Biochemist: The target is the autoproteolytic subunit of translesion error-prone DNA polymerase V from Bacteroidota: MEEALKRRVLDIALPFVNTSIPAGFPTPALDYQEEEIDLSRILQPNPNSSFIIKVKGDSMTDANIPDGCMAVVDRSIRPGTGDIIVAALNGEYTVKRLVKAGRSWVLHPENAFYKPIVITEDCDFQVWGVVTAVIVDMRK
The starting antibody Fv is: VH: EVQLVQSGAEVKKPGASVKVSCKASGFRFISGHVHWVRQRPGQGLEWIGWIQVGNGKTMFDPKFQGKARITVDASISTAYLELSRLRSDDTAVYYCSRLRLLYWGQGTLVTVSS VL: AVVMTQTPLSLPVTLGQPASISCKSSQSLFLGGDVYGLNWFQQRPGQSPKRLIYLLTVRDSGVPDRFSGSGSGTDFTLKISRVEAEDLGVYYCWQNYDPLPTFGQGTKLEIK

In silico complex, binder last:
Amino acid sequence: MEEALKRRVLDIALPFVNTSIPAGFPTPALDYQEEEIDLSRILQPNPNSSFIIKVKGDSMTDANIPDGCMAVVDRSIRPGTGDIIVAALNGEYTVKRLVKAGRSWVLHPENAFYKPIVITEDCDFQVWGVVTAVIVDMRK
Amino acid sequence: EVQLVQSGAEVKKPGASVKVSCKASGFRFISGHVHWVRQRPGQGLEWIGWIQVGNGKTMFDPKFQGKARITVDASISTAYLELSRLRSDDTAVYYCSRLRLLYWGQGTLVTVSS
Amino acid sequence: AVVMTQTPLSLPVTLGQPASISCKSSQSLFLGGDVYGLNWFQQRPGQSPKRLIYLLTVRDSGVPDRFSGSGSGTDFTLKISRVEAEDLGVYYCWQNYDPLPTFGQGTKLEIK
């Protein structure tokens, strides 16, 4: 009778400043209401199917996915054209935009220096999941 | 909503320099490329070059090397095109663009007249 | 550098009729599986360019389905199945297969 390790729900509650102040128009400070926002629910709405990877390389920089950032990946989402995915391609992990072009599926980089990769029957290709969020450390 | 907002029109004399700005609105330049494209009056589009935000690397069409300089200030999400030793045939609209030319600025007219 | 050659440079058409614009590259733009590093742009008078099609055949969001791209080898075509008044302007092909991307000269679509 081994109890399965309970998945710990990461509860990251941060203060949320719920205010919108137009420039040049005063708003009474007593109208502010402090709320909290649950970062773990925002970043992982499906925690049982989501995981985080560290992105290596610069092929997705035009999509604001720079080298060294973290990507939240959801395995439960069926990938479609326009989705950013994490996949294994010929033994290597890659992060690309999935695009249907004519009859072909294409792993499209978001960096003008890199060429798109057309998926053929000869490729060893497996989708791991769809990228739903990106975390970039602005202090590095 | 992604927007690229460029600086206003410029009038310059031959031999002067000009610096055109391109500011991101609705997003920040964290990474990626900013492209510059020229269009002379009544003529087609000419790709000038790009800069990679973050590392500052550039690439230029050979006809603009030594003529154009591209820089970025990531802290204010603004890219710049600087043109030196202006001639009358540098009169053009200059566009900034991102995502393999999906998003475009409104263009900046630079007029060089003697 | 890859030279992109468009024909015709000026194309008069009647509203409601099809139009066809040709682009030829000096080098292969082939990426595999009928996919090419070729794009089409539209520039209406007084406006910034707008990308219509990328990867030869993929329409950008909001582009009407009367626009289609096709081609093989080094020969590429933009087709408009029924020209509408809003289609007035100049059309450019652009290759981004090579590290040094290049435009065609443009084709001016003239509506009678």
């Amino acid at each position: 009778m081994e109890e399965a390790l309970k998945r710990r729900v990461l509860d990251i509650a941060l203060p949320f400043v719920n205010t919108s102040i137009p420039a040049g128009f005063p708003t009474p400070a007593l109208d502010y209401q402090e709320e909290e926002i649950d970062l773990s629910r925002i970043l992982q709405p499906n925690p049982n199917s989501s995981f985080i990877i560290k992105v290596k390389g610069d092929s997705m920089t035009d999509a604001n996915i720079p080298d060294g950032c973290m990507a939240v990946v959801d395995r439960s989402i069926r990938p479609g054209t326009g989705d950013i995915i994490v996949a294994a391609l010929n033994g290597e992990y890659t992060v690309k935009r999935l695009v249907k072009a004519g009859r072909s599926w294409v792993l499209h980089p978001e960096n003008a220096f890199y060429k798109p990769i057309v998926i053929t029957e000869d490729c060893d290709f497996q989708v791991w999941g769809v990228v739903t969020a990106v975390i970039v450390d602005m202090r590095k | 909503e992604v927007q690229l907002v460029q600086s206003g029109a410029e009038v310059k004399k031959p031999g002067a320099s000009v610096k055109v700005s391109c500011k991101a609105s609705g997003f920040r330049f964290i990474s990626g490329h900013v492209h510059w494209v020229r269009q002379r009056p009544g003529q087609g589009l000419e790709w000038i070059g790009w800069i990679q935000v973050g590392n500052g690397k550039t690439m230029f069409d050979p006809k603009f090397q030594g003529k154009a300089r591209i820089t970025v200030d990531a802290s204010i999400s603004t890219a710049y095109l600087e043109l030196s030793r202006l001639r009358s045939d540098d009169t053009a609209v200059y566009y900034c663009s991102r995502l393999r030319l999906l998003y475009w600025g409104q263009g900046t007219l630079v007029t060089v007249s003697s | 550098a890859v030279v992109m050659t468009q024909t015709p440079l000026s194309l008069p058409v009647t509203l409601g009729q099809p139009a066809s614009i040709s682009c030829k590259s000096s080098q292969s733009l082939f990426l595999g599986g009928d996919v090419y590093g070729l794009n089409w742009f539209q520039q209406r008078p007084g406006q910034s360019p707008k990308r219509l099609i990328y990867l030869l055949t993929v329409r950008d969001s909001g582009v009407p389905d009367r626009f289609s791209g096709s081609g093989s080898g080094t020969d590429f075509t933009l087709k408009i199945s029924r020209v509408e008044a809003e289609d007035l302007g100049v059309y450019y092909c652009w290759q981004n297969y090579d590290p040094l991307p290049t435009f065609g000269q443009g084709t001016k679509l003239e509506i009678k």

Structural biologist: All structures and binding effects here are computed, not measured.

Biochemist: Numbering sequentially along the heavy (HC) and light (LC) chains, what happens with aspartate in place of HC Arg100, asparagine for LC Gly33 and arginine for LC Pro101?

Structural biologist: Computed binding goes up, making this the baseline. HC Asp100, in CDR-H3, gives up arginine's contacts with target His108 and Pro109 and only grazes Ala112. However, LC Asn33 hydrogen-bonds to target Ser104 and the Ile119 backbone, and LC Arg101 to the Ala112 backbone, bonds their predecessors lack. These may outweigh the loss, though no single mutation can be credited.

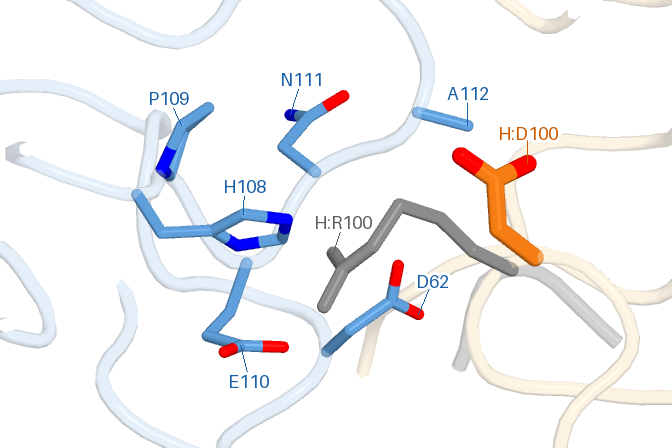
Aspartate replacing HC Arg100 near target His108, Pro109 and Ala112, with the old side chain gray, the new orange and the target blue. Here and below, any dashes link polar atoms that lie close in one sampled model; a bond that most other predictions lack is treated as absent in the text.

Biochemist: And lysine in place of LC Asp34?

Structural biologist: Predicted affinity falls sharply, and no reliable pose emerges. This CDR-L1 aspartate hydrogen-bonds to target Ser104, and a longer, positive side chain probably cannot take over that role.

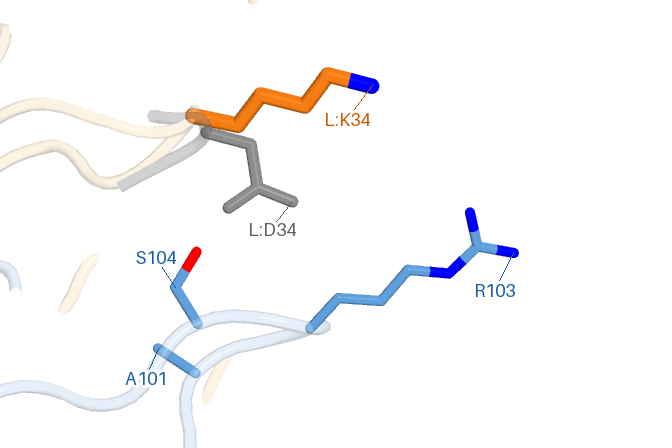
Lysine replacing LC Asp34 near target Arg103 and Ser104.

Biochemist: What about threonine for HC Leu99?

Structural biologist: The modelled interface deteriorates. Leucine rests against target Asp62, whereas threonine only brushes Asp62 and Glu110, perhaps being too short to pack there.

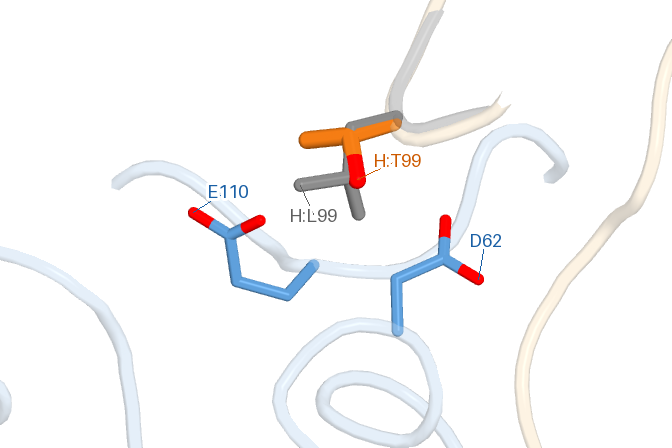
Threonine replacing HC Leu99 near target Asp62 and Glu110.

Biochemist: Suppose we combine histidine for HC Ile30, tryptophan for HC His33, serine for HC Leu99 and tryptophan for LC Val35?

Structural biologist: That variant is far less likely to bind, by the model, and its placement is uncertain. In the baseline, HC His33 and Leu99 both meet target Asp62, while LC Val35 nestles against Ala101, Val106 and Val118. Tryptophan might crowd that hydrophobic patch, but the mutations cannot be disentangled.

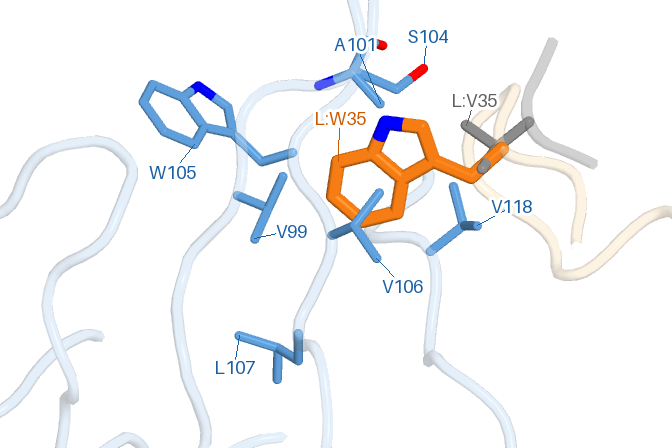
Tryptophan replacing LC Val35 near target Ala101, Val106 and Val118, overlaid on the earlier pose.

Biochemist: How about asparagine for HC Ile30, aspartate for HC Ser31, leucine for HC Gly32 and tyrosine for LC Arg101?

Structural biologist: Computed binding drops steeply, leaving no dependable structure. The baseline's HC Ser31 and LC Arg101 hydrogen-bond to the target backbone at Thr61 and Ala112, respectively. Both bonds are at risk, and leucine adds bulk near target Asp62.

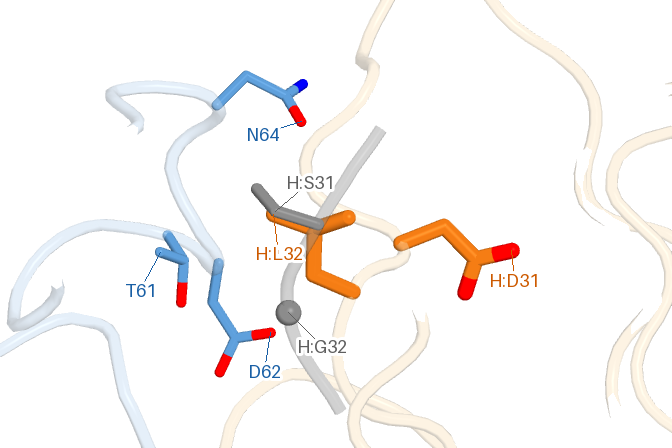
Aspartate and leucine replacing HC Ser31 and Gly32 near target Thr61 and Asp62, overlaid on the earlier pose.

Biochemist: And histidine alone in place of LC Arg101?

Structural biologist: It is expected to reduce affinity. Histidine, in CDR-L3, skims target Ala112 without bonding to its backbone, probably for lack of reach. A salt bridge between HC Arg98 and target Asp62 also disappears.

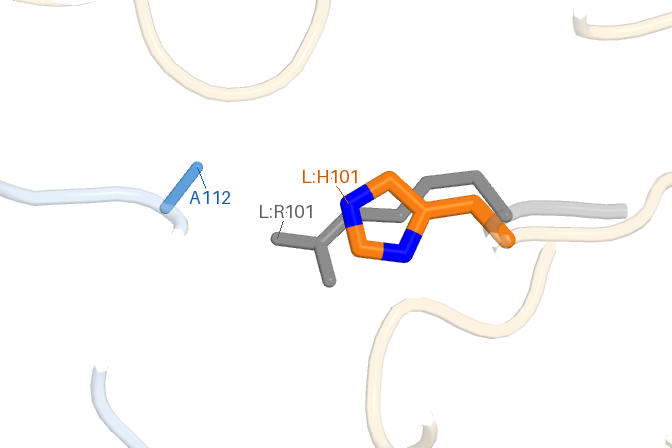
Histidine replacing LC Arg101 beside target Ala112.

Biochemist: What does aspartate do in place of HC Gly32?

Structural biologist: Predicted affinity plummets, with no trustworthy pose. This CDR-H1 glycine lies close to target Thr61 and Asp62. A side chain may not fit, and a negative one could also repel Asp62.

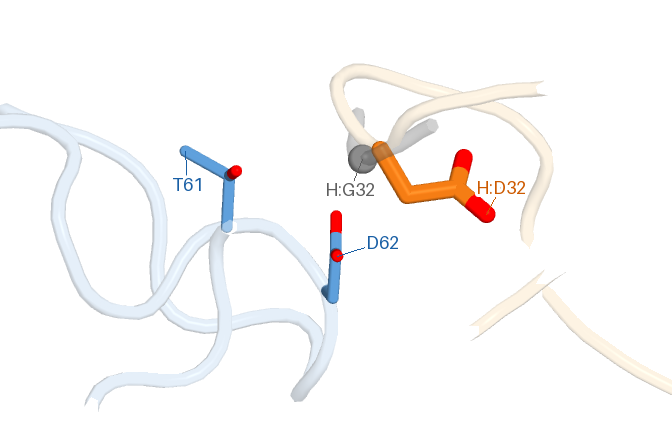
Aspartate replacing HC Gly32 near target Thr61 and Asp62.

Biochemist: Asparagine for LC Thr57?

Structural biologist: Computed binding goes down. Either residue in this CDR-L2 position makes only glancing contact with target Ala101 and Gly102, so the contacts don't explain it.

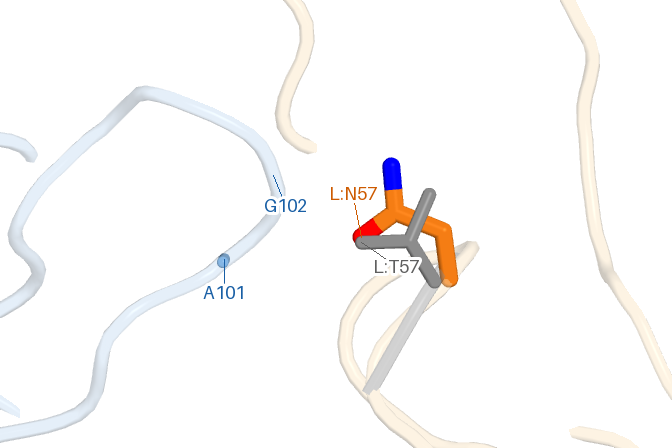
Asparagine replacing LC Thr57 near target Ala101 and Gly102.

Biochemist: And asparagine for LC Gly37?

Structural biologist: The modelled interface improves, and this becomes the baseline. Glycine has no stable contact, while asparagine just reaches target Pro116. Some packing on target Asn111, Ala112 and Lys115 is lost elsewhere, so the contacts hardly account for the gain. Asparagine might steady CDR-L1.

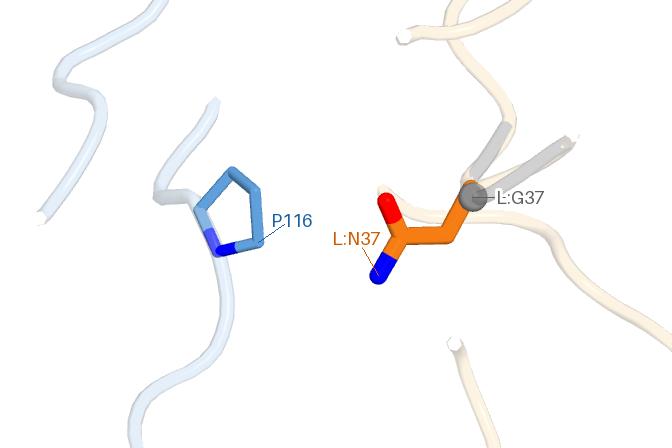
Asparagine replacing LC Gly37 near target Pro116.

Biochemist: What about leucine in place of LC Arg101?

Structural biologist: The variant is less likely to bind, by the model. Leucine's side chain cannot hydrogen-bond to the target Ala112 backbone and finds no lasting contact. As with histidine, the result suggests a need for a long donor.

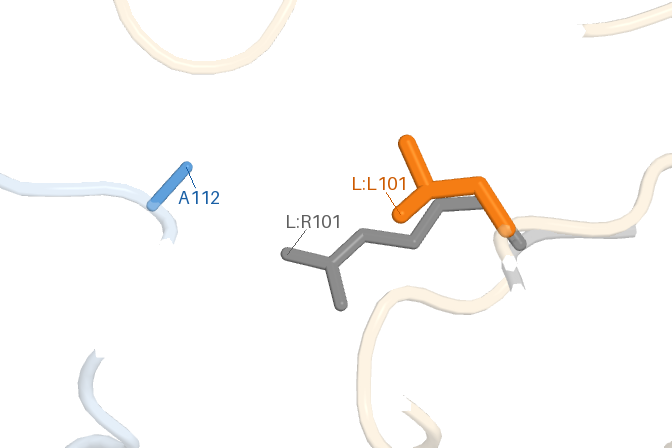
Leucine replacing LC Arg101 near target Ala112.

Biochemist: And isoleucine for both LC Asn33 and LC Val35?

Structural biologist: Predicted affinity falls a long way, and the pose is unresolved. Isoleucine lacks the amide suited to bonding with target Ser104 and Ile119, and it may overfill valine's place against Val106 and Val118. Either could matter.

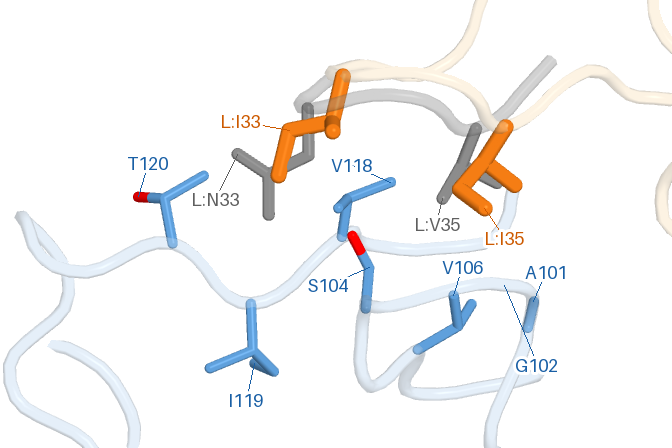
Isoleucines replacing LC Asn33 and Val35 near target Ser104, Val106, Val118 and Ile119.

Biochemist: Take aspartate for HC Gln52, lysine for HC Asn55, glutamate for LC Asp98 and glutamine for LC Pro99.

Structural biologist: Together they are expected to enhance affinity, and all enter the baseline. HC Lys55, in CDR-H2, forms a salt bridge with target Asp58. LC Gln99 lies against target Phe113 and hydrogen-bonds to its backbone. Both positions were previously unengaged, so they plausibly contribute, though neither is isolated. The new acidic residues make no persistent contact.

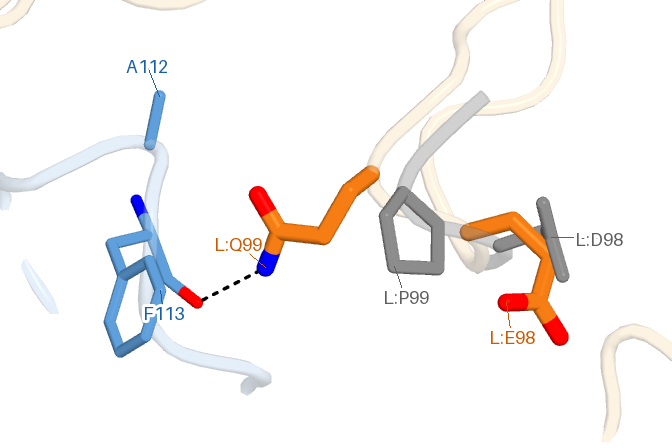
Glutamate and glutamine replacing LC Asp98 and Pro99 near target Ala112 and Phe113.

Biochemist: What follows from threonine for HC Ile30 with leucine for LC Asp60?

Structural biologist: Computed binding goes up, and both are kept. Neither position holds a contact with the target before or after. HC His33 even loses its packing on target Ala112, and HC Arg98 its salt bridge to Asp62, so the gain is unexplained.

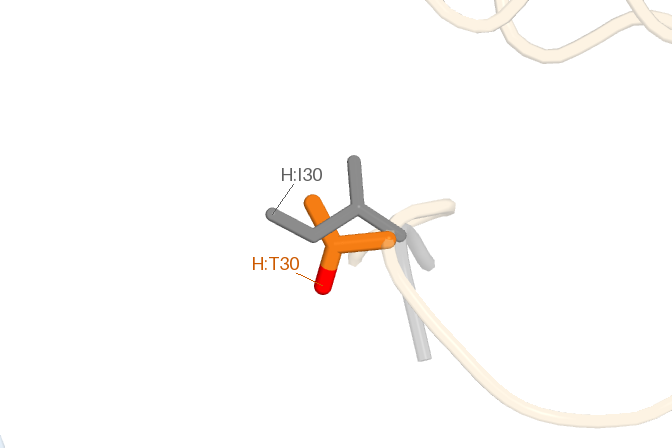
Threonine replacing HC Ile30, with no target residue close enough to show.

Biochemist: How about arginine for HC Lys55, glycine for LC Asn37 and leucine for LC Arg101?

Structural biologist: The modelled interface deteriorates severely, with no credible pose. Arginine could in principle still pair with target Asp58. But glycine removes the side chain now packed against target Pro116, and leucine forfeits the bond to Ala112. Both those residues also fare worse in the earlier single comparisons.

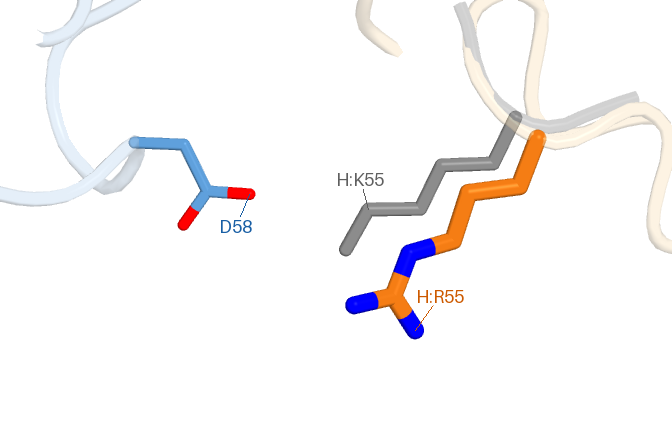
Arginine replacing HC Lys55 near target Asp58, overlaid on the earlier pose.

Biochemist: And threonine for LC Leu31, aspartate for LC Thr57 and phenylalanine for LC Arg101?

Structural biologist: Binding is much less likely, by the model, which cannot place this variant reliably. In the baseline, LC Leu31 leans on target Pro116, while LC Thr57 and Arg101 hydrogen-bond to the target backbone at Gly102 and Ala112. Disturbing these together may be too much.

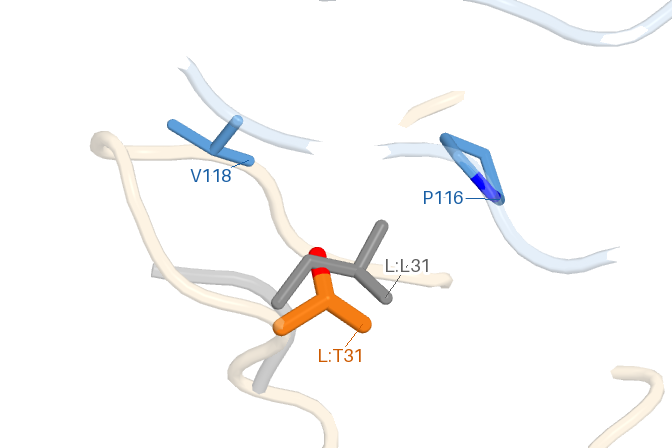
Threonine replacing LC Leu31 near target Pro116 and Val118, overlaid on the earlier pose.

Biochemist: Serine in place of HC Asp100?

Structural biologist: Predicted affinity falls steeply. Aspartate now packs against target Ala112, whereas serine only brushes Asp62. Losing that packing or the charge may shift the fit, though the contacts only partly explain so large a drop.

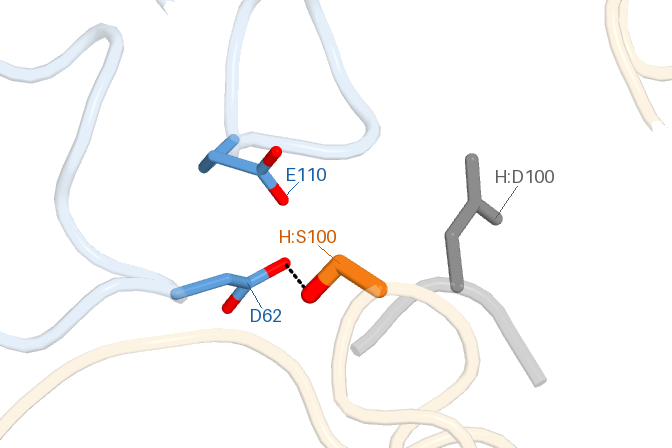
Serine replacing HC Asp100 near target Asp62 and Glu110, with the old binder overlaid on the new pose.

Biochemist: Which design comes out best?

Structural biologist: The baseline that gained HC Thr30 and LC Leu60. Its predicted binding is far above the starting design's, with a confidently modelled interface: VH: EVQLVQSGAEVKKPGASVKVSCKASGFRFTSGHVHWVRQRPGQGLEWIGWIDVGKGKTMFDPKFQGKARITVDASISTAYLELSRLRSDDTAVYYCSRLDLLYWGQGTLVTVSS VL: AVVMTQTPLSLPVTLGQPASISCKSSQSLFLGNDVYNLNWFQQRPGQSPKRLIYLLTVRLSGVPDRFSGSGSGTDFTLKISRVEAEDLGVYYCWQNYEQLRTFGQGTKLEIK

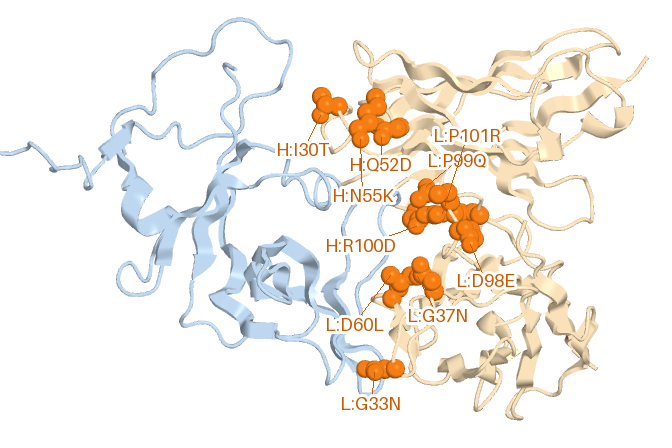
The final complex, with the target pale blue, the binder pale orange and side chains differing from the start as orange spheres.

Biochemist: So what does this target want from a binder?

Structural biologist: The predictions favor hydrophobic packing bordered by hydrogen bonds. LC Val35, Tyr54, Leu55 and Val58 cover the target surface formed by Val99, Ala101, Val106, His108 and Val118, while LC Leu31 and Asn37 meet Pro116. Polar side chains at LC Asn33, Thr57, Gln99 and Arg101 reach the target backbone at Ile119, Gly102, Phe113 and Ala112, respectively. HC Lys55 offers a positive charge to target Asp58, HC Leu99 packs on Asp62, and HC Asp100 on Ala112. Some of these preferences rest only on contacts or combined mutations.

Single changes argue against aspartate at HC 32, threonine at HC 99, serine at HC 100, lysine at LC 34, asparagine at LC 57, and histidine or leucine at LC 101. Extra bulk at LC 35 also looks risky, though it appears only alongside other mutations.